# Interface variants of a minibinder against a plant sulfotransferase

The starting design was a 93-residue minibinder that set three helices and a connecting loop against a sulfotransferase from Pentapetalae.

Target sequence: MKSSSPSKASRLCANIAENSKEVISMKYKEIISTLPKRDTPYPPYEFCQYKGFWFPFNFLEGIAFLSEVFKADSSDIFLCSFPKTGTNWLKALAFSIMTRSDQRFYGSTKLPQEIVPTMETDYVFNPTILDAHELPLFATHLPYSLLPQSILDSDCKIVYICREPKDTFVSLWHFTKTLEKTVEELKDIRSNPLEQEFEDFCEGKSFCGPFWDHVTTYWKASVDRPNRVFFLTYEDLKSDTLGYVKKLAEFMGKPFSHYEEAQDVPEKIVTRCSFQNLKSLSNLEENKTRSAGLINNSSFFRKGEIGDWKNLLTEDMVKSIDQITQEKFQCLGFDFPHFGTV

Starting binder sequence: GDDDDEEEEDERELAEMLLDVRVNAVRLFQRFLDIDDDDPGDAEDLREREVRAFVREFARMVREIVEFLRERGIPADEEELLEDLVDQNFGFM

A model of the two together, with the target as the first chain:
Amino acid sequence: MKSSSPSKASRLCANIAENSKEVISMKYKEIISTLPKRDTPYPPYEFCQYKGFWFPFNFLEGIAFLSEVFKADSSDIFLCSFPKTGTNWLKALAFSIMTRSDQRFYGSTKLPQEIVPTMETDYVFNPTILDAHELPLFATHLPYSLLPQSILDSDCKIVYICREPKDTFVSLWHFTKTLEKTVEELKDIRSNPLEQEFEDFCEGKSFCGPFWDHVTTYWKASVDRPNRVFFLTYEDLKSDTLGYVKKLAEFMGKPFSHYEEAQDVPEKIVTRCSFQNLKSLSNLEENKTRSAGLINNSSFFRKGEIGDWKNLLTEDMVKSIDQITQEKFQCLGFDFPHFGTV
Amino acid sequence: GDDDDEEEEDERELAEMLLDVRVNAVRLFQRFLDIDDDDPGDAEDLREREVRAFVREFARMVREIVEFLRERGIPADEEELLEDLVDQNFGFM
Repeated sequence: MKSSSPSKASRLCANIAENSKEVISMKYKEIISTLPKRDTPYPPYEFCQYKGFWFPFNFLEGIAFLSEVFKADSSDIFLCSFPKTGTNWLKALAFSIMTRSDQRFYGSTKLPQEIVPTMETDYVFNPTILDAHELPLFATHLPYSLLPQSILDSDCKIVYICREPKDTFVSLWHFTKTLEKTVEELKDIRSNPLEQEFEDFCEGKSFCGPFWDHVTTYWKASVDRPNRVFFLTYEDLKSDTLGYVKKLAEFMGKPFSHYEEAQDVPEKIVTRCSFQNLKSLSNLEENKTRSAGLINNSSFFRKGEIGDWKNLLTEDMVKSIDQITQEKFQCLGFDFPHFGTV
Repeated sequence: GDDDDEEEEDERELAEMLLDVRVNAVRLFQRFLDIDDDDPGDAEDLREREVRAFVREFARMVREIVEFLRERGIPADEEELLEDLVDQNFGFM
């Protein structure tokens, strides 16, 4: 690390960015500077512990601001998830369920992430988006205990999705490596070793971690208030997508009618929200900010099995994380469909 | 006065440029979080395309800010500002 003062240009830019925000930010910047930090300072992000959970430093201001100012309406529905659990898929399913008879959205080619805002990021940069949003459908990665109080005190409905922690870690690892490679194009950085990221994840020092605490907050809420909190796993949704689409529709207050079932409307939603169709939607010209015409070439990415924790994690890693999961979840009566199984 | 108005307009324009940089970085983060890794091969292709587009756009926005500052007589080095804006938007320090 080279010791140098920031340039005049850099300091001016930082000051201007701060003064142009409509966020109540000065108080929170001071507080954030005092928070515990992860012992491993490797890029791409410095994580801080805020109220028992770990977040990238650059997200904390928005999270704290949102907790103070967000006002839930009783008709709002919140799609809550631990990161890397199929959030985009849940957004697509929920949107399709909510709008299937709404002519305003016929033929829409908008992506799920454009339609269902993520509160802690989208709200920071566009504070009026939550007030002007046409659908009462929002997303967040916040743990239940950190949701804005107006949500917790309301009749709002919450849908929570989580995924088996080995698959979740592997997906977070790939996310981290992609961000590292992206930042390496702009600035020399150090790469974080797999073993260190795994240890941090197991200790809960990862994005929105601890994983087990995050899941536990929503599981308990779903047991205490089953009419307000719908808990599902990615594995269950994948194994019976049609069944869960019907259950979600009923939970969200828009059950399928007998006529709709006779017209295969639930099946059409499942097909529309398939990975292949969502990928096709993301490739439409109106949904791209295409860079200089570079064409995807699979010869740059040679992989045997992709997204498979079995090819990345050692036996000792698997044993360690499965033991933590068993210890954390056994008292809850909660089981992942594929927990601890090959 | 007129001088105050010009300075406020320049500060607002710079703030918009800096907000665009921040939005671009947060959108990249959010988009990578949303990519499903279960589908073989396709997730890696999507990430590669997004990386190249982001890097190009980020660098373009930094050059734009450098030019803006230089027009106001503020010395600015493109590489130095790029690294500082990476630190500000990704939290390295």

On helix 1, binder Phe29, Phe32 and Leu33 gathered around target Phe175, and the following loop was hydrogen bonded to target Lys84 and Ser171. Helix 2 ran along the target helix bearing Thr178, Thr182 and Leu186. Helix 3 reached the end of that same helix, with binder Phe90 and the tail residue Phe92 resting on target Val183.

All structures were modelled and all effects on binding were predicted from them, not measured. Each candidate was compared with the parent sequence, the best design up to that point.

## Helices 1 and 3

The first candidate changed proline 75 to phenylalanine, leucine 81 to glutamate and leucine 82 to tyrosine, and was expected to bind less tightly. Binder Pro75, in a loop, and Leu81, on helix 3, had made no consistent target contact, whereas Leu82 had leaned on target Leu186. The candidate could not be placed reliably on the target, so its contacts offered no explanation. The starting design remained the parent sequence.

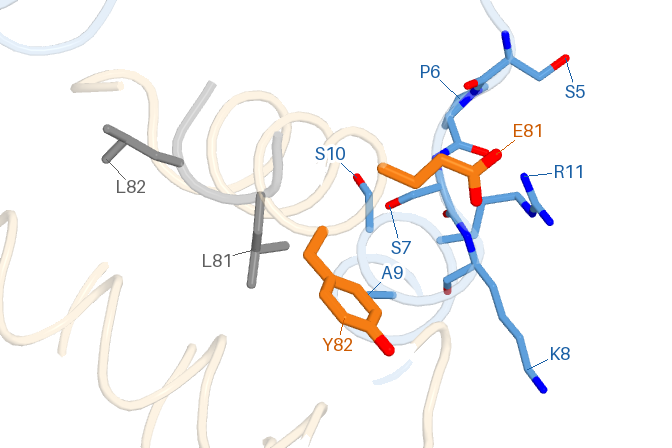
Leucine 82 to tyrosine and leucine 81 to glutamate are overlaid on the earlier pose near target Ser5 to Arg11, with old side chains gray, new ones orange and target residues blue. In every panel, a dashed line is a polar contact in that particular model; a bond that most other predictions lack is treated as absent in the text.

The next candidate carried phenylalanine 32 to leucine, and predicted binding was greatly enhanced. Both side chains sat on helix 1 against target Phe175, Thr178 and Leu179, and the backbone hydrogen bond to target Lys84 persisted. The binder shifted, however: its Asp37 gained a salt bridge to target Lys84 and contact with Ile306, while its Phe29 exchanged target Phe207 for Asn58. The smaller leucine may have filled this hydrophobic site while letting its neighbours settle more favorably. This candidate became the parent sequence.

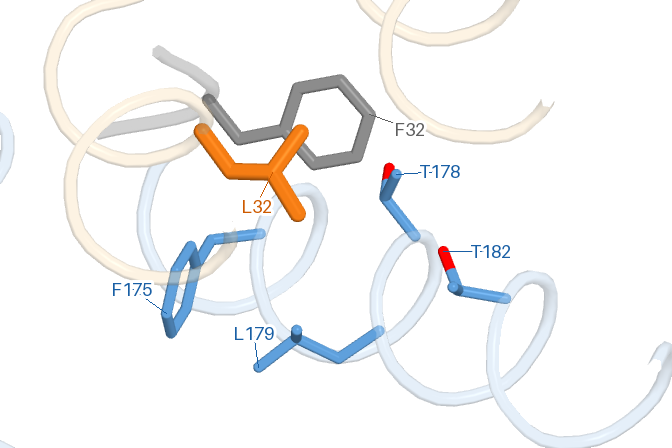
Phenylalanine 32 to leucine is shown with target Phe175, Thr178, Leu179 and Thr182.

Changing aspartate 20 to tryptophan and glutamate 83 to alanine brought predicted binding down relative to the parent sequence. Position 20, on helix 1, had no lasting target contact in either form. On helix 3, Glu83 had grazed target Leu186 and Lys187, and alanine grazed only the latter. The binder moved and its Asp39 lost a salt bridge to target Lys279, although its Asp37 gained one to Arg302. The cost may therefore have been indirect, and neither edit was kept.

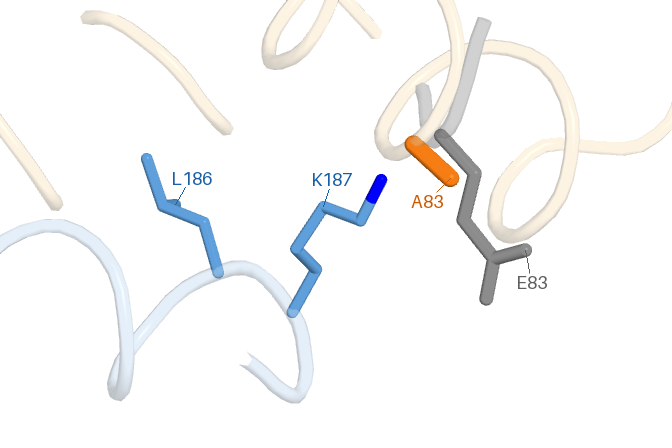
Glutamate 83 to alanine is shown beside target Leu186 and Lys187.

## Helix 2, the preceding loop and the C-terminal end

Valine 51 to arginine was predicted to be a wash. The valine, on helix 2, had rested on target Thr182. Arginine preserved that contact and formed a salt bridge with target Glu185, but also lay against the positively charged target Lys181. Attraction and repulsion plausibly offset each other, and the parent sequence was retained.

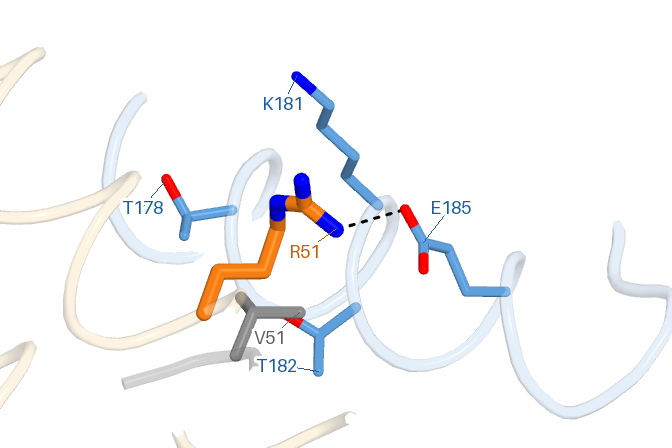
Valine 51 to arginine is shown with target Thr178, Lys181, Thr182 and Glu185.

Between the parent sequence and a candidate carrying glutamine 88 to isoleucine and phenylalanine 90 to valine, the better predicted binder was the parent by a wide margin. At the end of helix 3, Gln88 had only brushed target Phe57, and isoleucine met target Ala14 in a shifted pose. Phe90 had sat firmly on target Val183, which the shorter valine scarcely reached. Loss of the ring's packing was a plausible cause, though the edits were not separated.

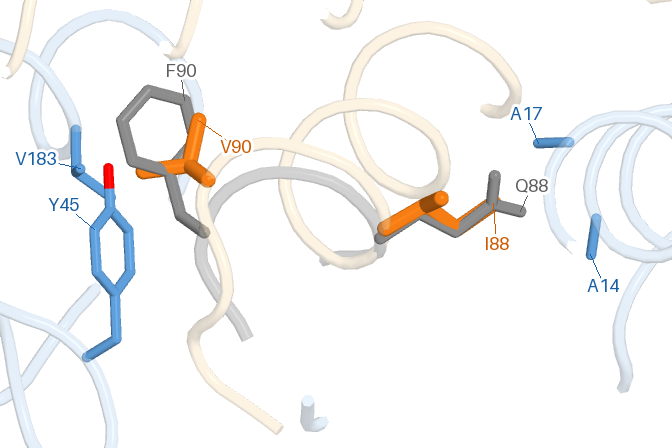
Phenylalanine 90 to valine and glutamine 88 to isoleucine are shown near target Ala14, Ala17, Tyr45 and Val183, with the old binder overlaid on the new pose.

The computed effect of aspartate 38 to valine, proline 40 to tyrosine and alanine 43 to phenylalanine was neutral. Loop position 38 traded a salt bridge to target Arg163 and a hydrogen bond to Tyr234 for packing and a backbone hydrogen bond with target Trp309. On helix 2, position 40 moved from target residues 304 to 306 over to His174, and Phe43 reached target Phe275, Leu278 and Lys279, where alanine had made little contact. New packing may have balanced the lost polar interactions. The edits were not carried forward.

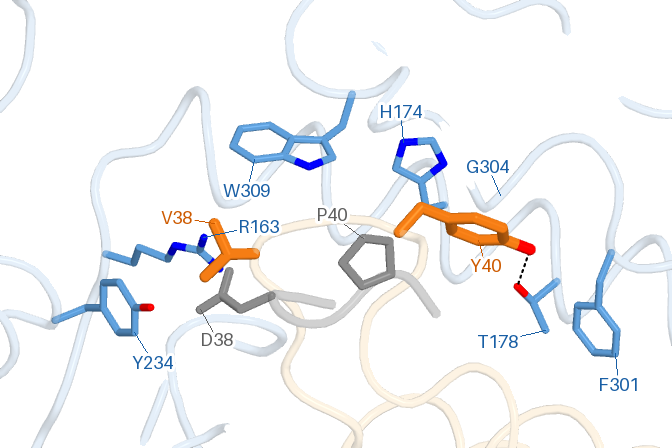
Proline 40 to tyrosine and aspartate 38 to valine are shown among target residues including Arg163, His174, Tyr234 and Trp309.

With glycine 41 to tryptophan and phenylalanine 92 to leucine, the binder was expected to bind about as tightly as before. Early in helix 2, glycine had only skimmed target Phe301, whereas tryptophan lay against target Asn88 and Pro112. In the tail, position 92 exchanged target Pro44 and Ile189 for Pro43. A gain at one site may have masked a loss at the other, and the parent sequence stood.

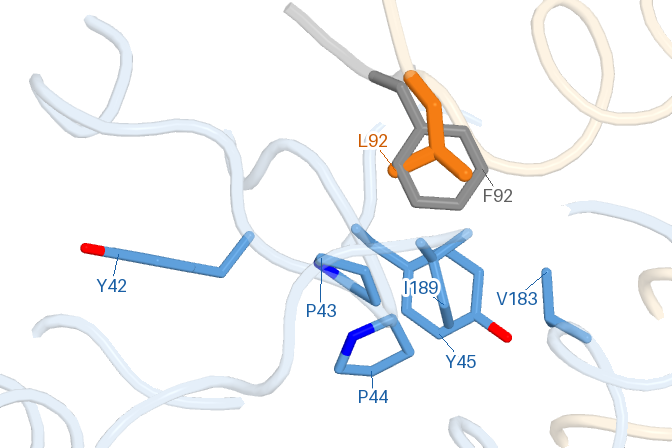
Phenylalanine 92 to leucine is shown with target Tyr42 to Tyr45, Val183 and Ile189.

A further candidate combined arginine 22 to lysine, aspartate 38 to asparagine and leucine 82 to tyrosine, and predicted binding was sharply diminished. Binder Lys22 maintained the helix 1 salt bridge to target Glu61, and Tyr82 still met target Leu186. Uncharged Asn38, however, lost the links to target Arg163 and Tyr234, and in the altered pose binder Leu32 lost its hydrogen bond to target Lys84. Removing Asp38 had been tolerated alongside other edits, so it could not simply be blamed here. All three edits were dropped.

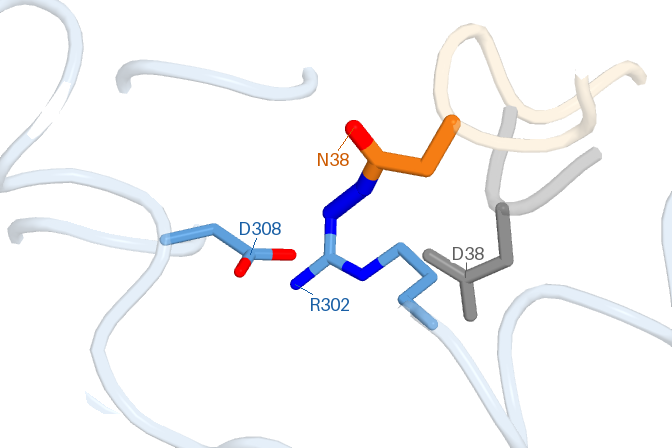
Aspartate 38 to asparagine is shown near target Arg302 and Asp308, with the old binder overlaid on the new pose.

Arginine 27 to serine, phenylalanine 90 to tyrosine and phenylalanine 92 to isoleucine put predicted binding far below that of the parent sequence. Position 27, on helix 1, stayed at the fringe of target Asn126. Binder Tyr90 still met target Val183, and Ile92 kept target Pro44 and Ile189 while adding Val183. These similar contacts did not explain so large a decline, although placing a tyrosine hydroxyl in nonpolar surroundings may have been costly. The candidate was set aside.

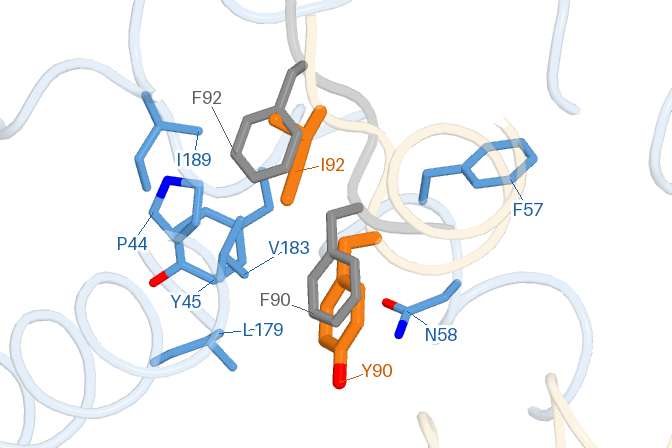
Phenylalanine 90 to tyrosine and phenylalanine 92 to isoleucine are shown with target residues including Pro44, Tyr45, Val183 and Ile189.

## Along the target helix from Phe175 to Leu186

Leucine 33 to glycine with aspartate 42 to alanine was a predicted setback. Binder Leu33 had nestled against target Lys84, Phe175 and Phe207, and glycine retained only the backbone hydrogen bond to Lys84. On helix 2, Ala42 still touched target Lys279 but could not form the aspartate's salt bridge. Either loss could have contributed, as could glycine's tendency to loosen a helix. Neither edit was retained.

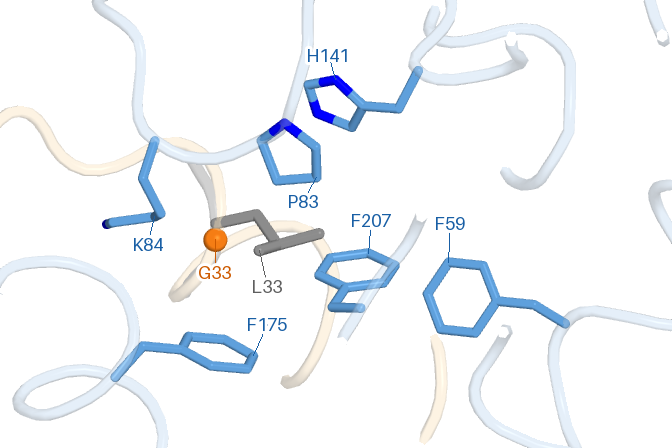
Leucine 33 to glycine is shown with target Phe59, Pro83, Lys84, His141, Phe175 and Phe207.

Of the parent sequence and the valine 51 to asparagine candidate, the parent was the better predicted binder. Asparagine stayed against target Thr182 and added a hydrogen bond to it. The pose changed, however, breaking the hydrogen bond from binder Gln30 to target Thr121 and the salt bridge from binder Asp37 to target Lys84. The new bond perhaps failed to repay these losses and the cost of stripping water from an amide.

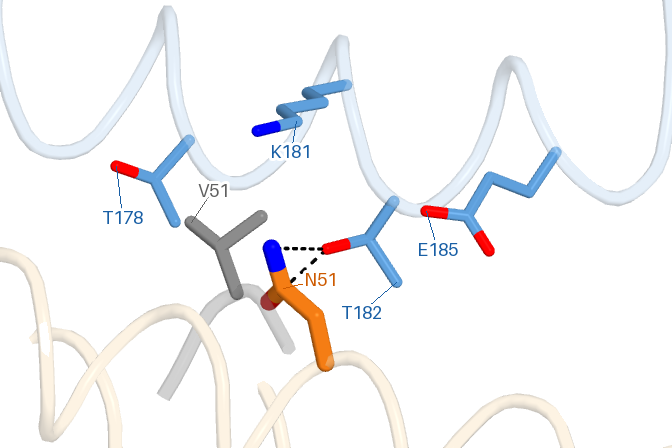
Valine 51 to asparagine is shown with target Thr178, Lys181, Thr182 and Glu185.

The modelled effect of alanine 59 to arginine on binding was neutral. Alanine, on helix 2, had no regular partner on the target, whereas the longer arginine lay on target Leu186 and hydrogen bonded to the backbone of target Glu185. These contacts may have been worth only the cost of ordering a flexible side chain. The parent sequence was unchanged.

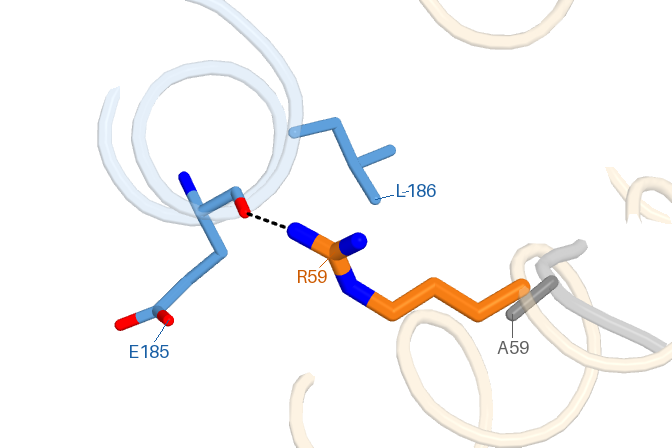
Alanine 59 to arginine is shown beside target Glu185 and Leu186.

Aspartate 42 to isoleucine with valine 51 to arginine was a predicted improvement. Position 42 gave up its salt bridge to target Lys279 for hydrophobic contact with target Leu281, while Arg51 again paired with target Glu185 close to Lys181. Because the arginine alone had been neutral in the same parent, the gain probably came from Ile42, by itself or in concert with Arg51. Both edits entered the parent sequence.

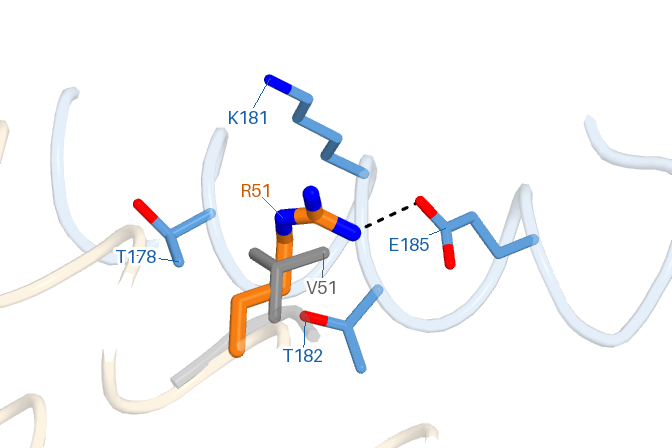
Valine 51 to arginine is shown in this candidate with target Thr178, Lys181, Thr182 and Glu185.

With aspartate 45 to alanine, alanine 59 to arginine and asparagine 89 to threonine, the binder was expected to bind more tightly. Ala45, on helix 2, came just within reach of target Leu284, where aspartate had made no stable contact, and Arg59 again engaged target Glu185 and Leu186. On helix 3, Thr89 lost the backbone hydrogen bond to target Asn58. Elsewhere, binder Asp36 gained a hydrogen bond to target Asn88 and binder Leu33 lost its own to Lys84. Alanine may have steadied the helix, but no single edit could be credited, and Arg59 alone had earlier been neutral. All three were carried forward.

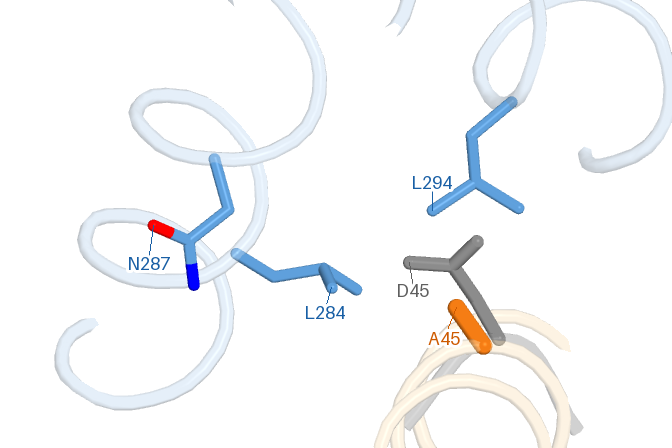
Aspartate 45 to alanine is shown with target Leu284, Asn287 and Leu294.

## The end of helix 3 and the charged side chains

Glutamate 44 to methionine and phenylalanine 90 to aspartate lowered predicted binding relative to the parent sequence. On helix 2, position 44 exchanged a salt bridge with target Lys181 for contact with target Ile306. Binder Phe90 had covered target Pro44 and Val183 and shared a backbone hydrogen bond with target Glu46, but aspartate made only glancing contacts. A small acid probably suited this largely nonpolar patch poorly, although the lost salt bridge may also have mattered. The edits were discarded.

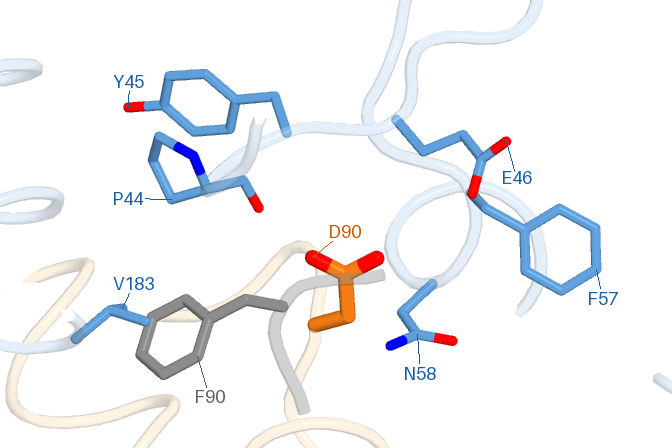
Phenylalanine 90 to aspartate is shown with target Pro44, Tyr45, Glu46, Phe57, Asn58 and Val183.

Arginine 22 to methionine with aspartate 34 to proline was predicted to be a large setback. Each edit removed a helix 1 salt bridge, to target Glu61 and Lys91 respectively. Met22 instead lay on target Phe125, and Pro34 hardly reached target Asn88. As the binder shifted, its Gln30 also lost hydrogen bonds to target Thr118 and Thr121. Proline, which lacks a backbone amide hydrogen, may have compounded the lost charges by distorting the end of the helix. The parent sequence was kept.

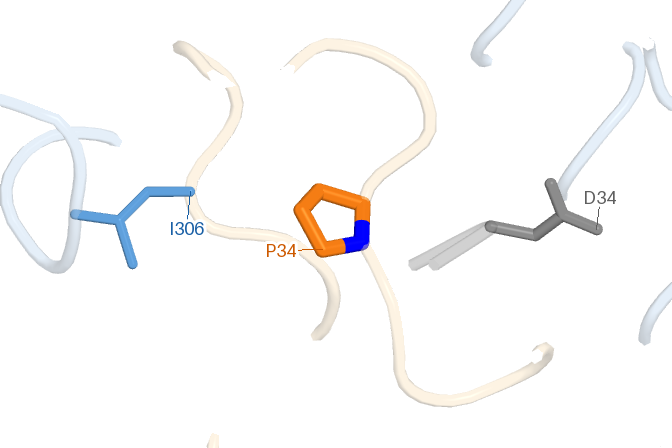
Aspartate 34 to proline is shown near target Ile306, with the old binder overlaid on the new pose.

## The interface as a whole

The best design carried phenylalanine 32 to leucine, aspartate 42 to isoleucine, aspartate 45 to alanine, valine 51 to arginine, alanine 59 to arginine and asparagine 89 to threonine. Its interface was modelled with confidence, and it was predicted to bind far better than the starting design.

Final binder sequence: GDDDDEEEEDERELAEMLLDVRVNAVRLFQRLLDIDDDDPGIAEALRERERRAFVREFRRMVREIVEFLRERGIPADEEELLEDLVDQTFGFM

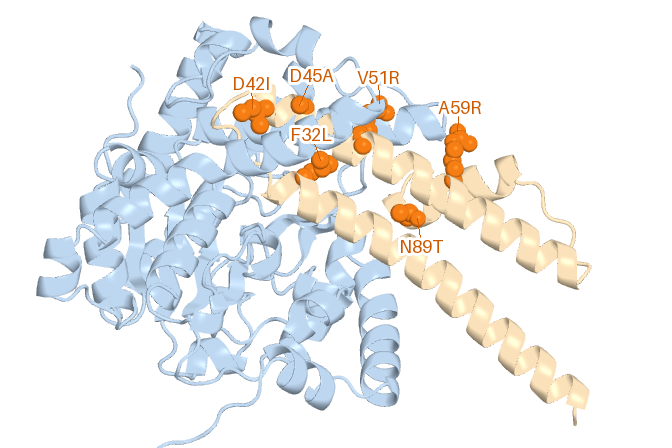
The final complex is shown with the target pale blue, the binder pale orange and the side chains that differ from the start as orange spheres.

The predictions favored a hydrophobic cluster on helix 1 around target Phe175 and Leu179, comprising binder Phe29, Leu33 and, most clearly, leucine over phenylalanine at 32. On helix 2 they favored nonpolar Ile42 against target Leu281, accompanied by Arg51, and accommodated arginines at 51 and 59 near target Glu185, though neither helped alone. They also favored keeping binder Phe90 on target Pro44 and Val183, along with polar links from binder Arg22, Gln30 and Asp34 to target Glu61, Thr121 and Lys91, respectively.

Asparagine at binder position 51 was disfavored on its own. The other things to avoid were seen only in combined edits: valine, tyrosine or aspartate at 90, tyrosine at 82, glycine at 33 with alanine at 42, tryptophan at 20 with alanine at 83, and methionine at 22 with proline at 34.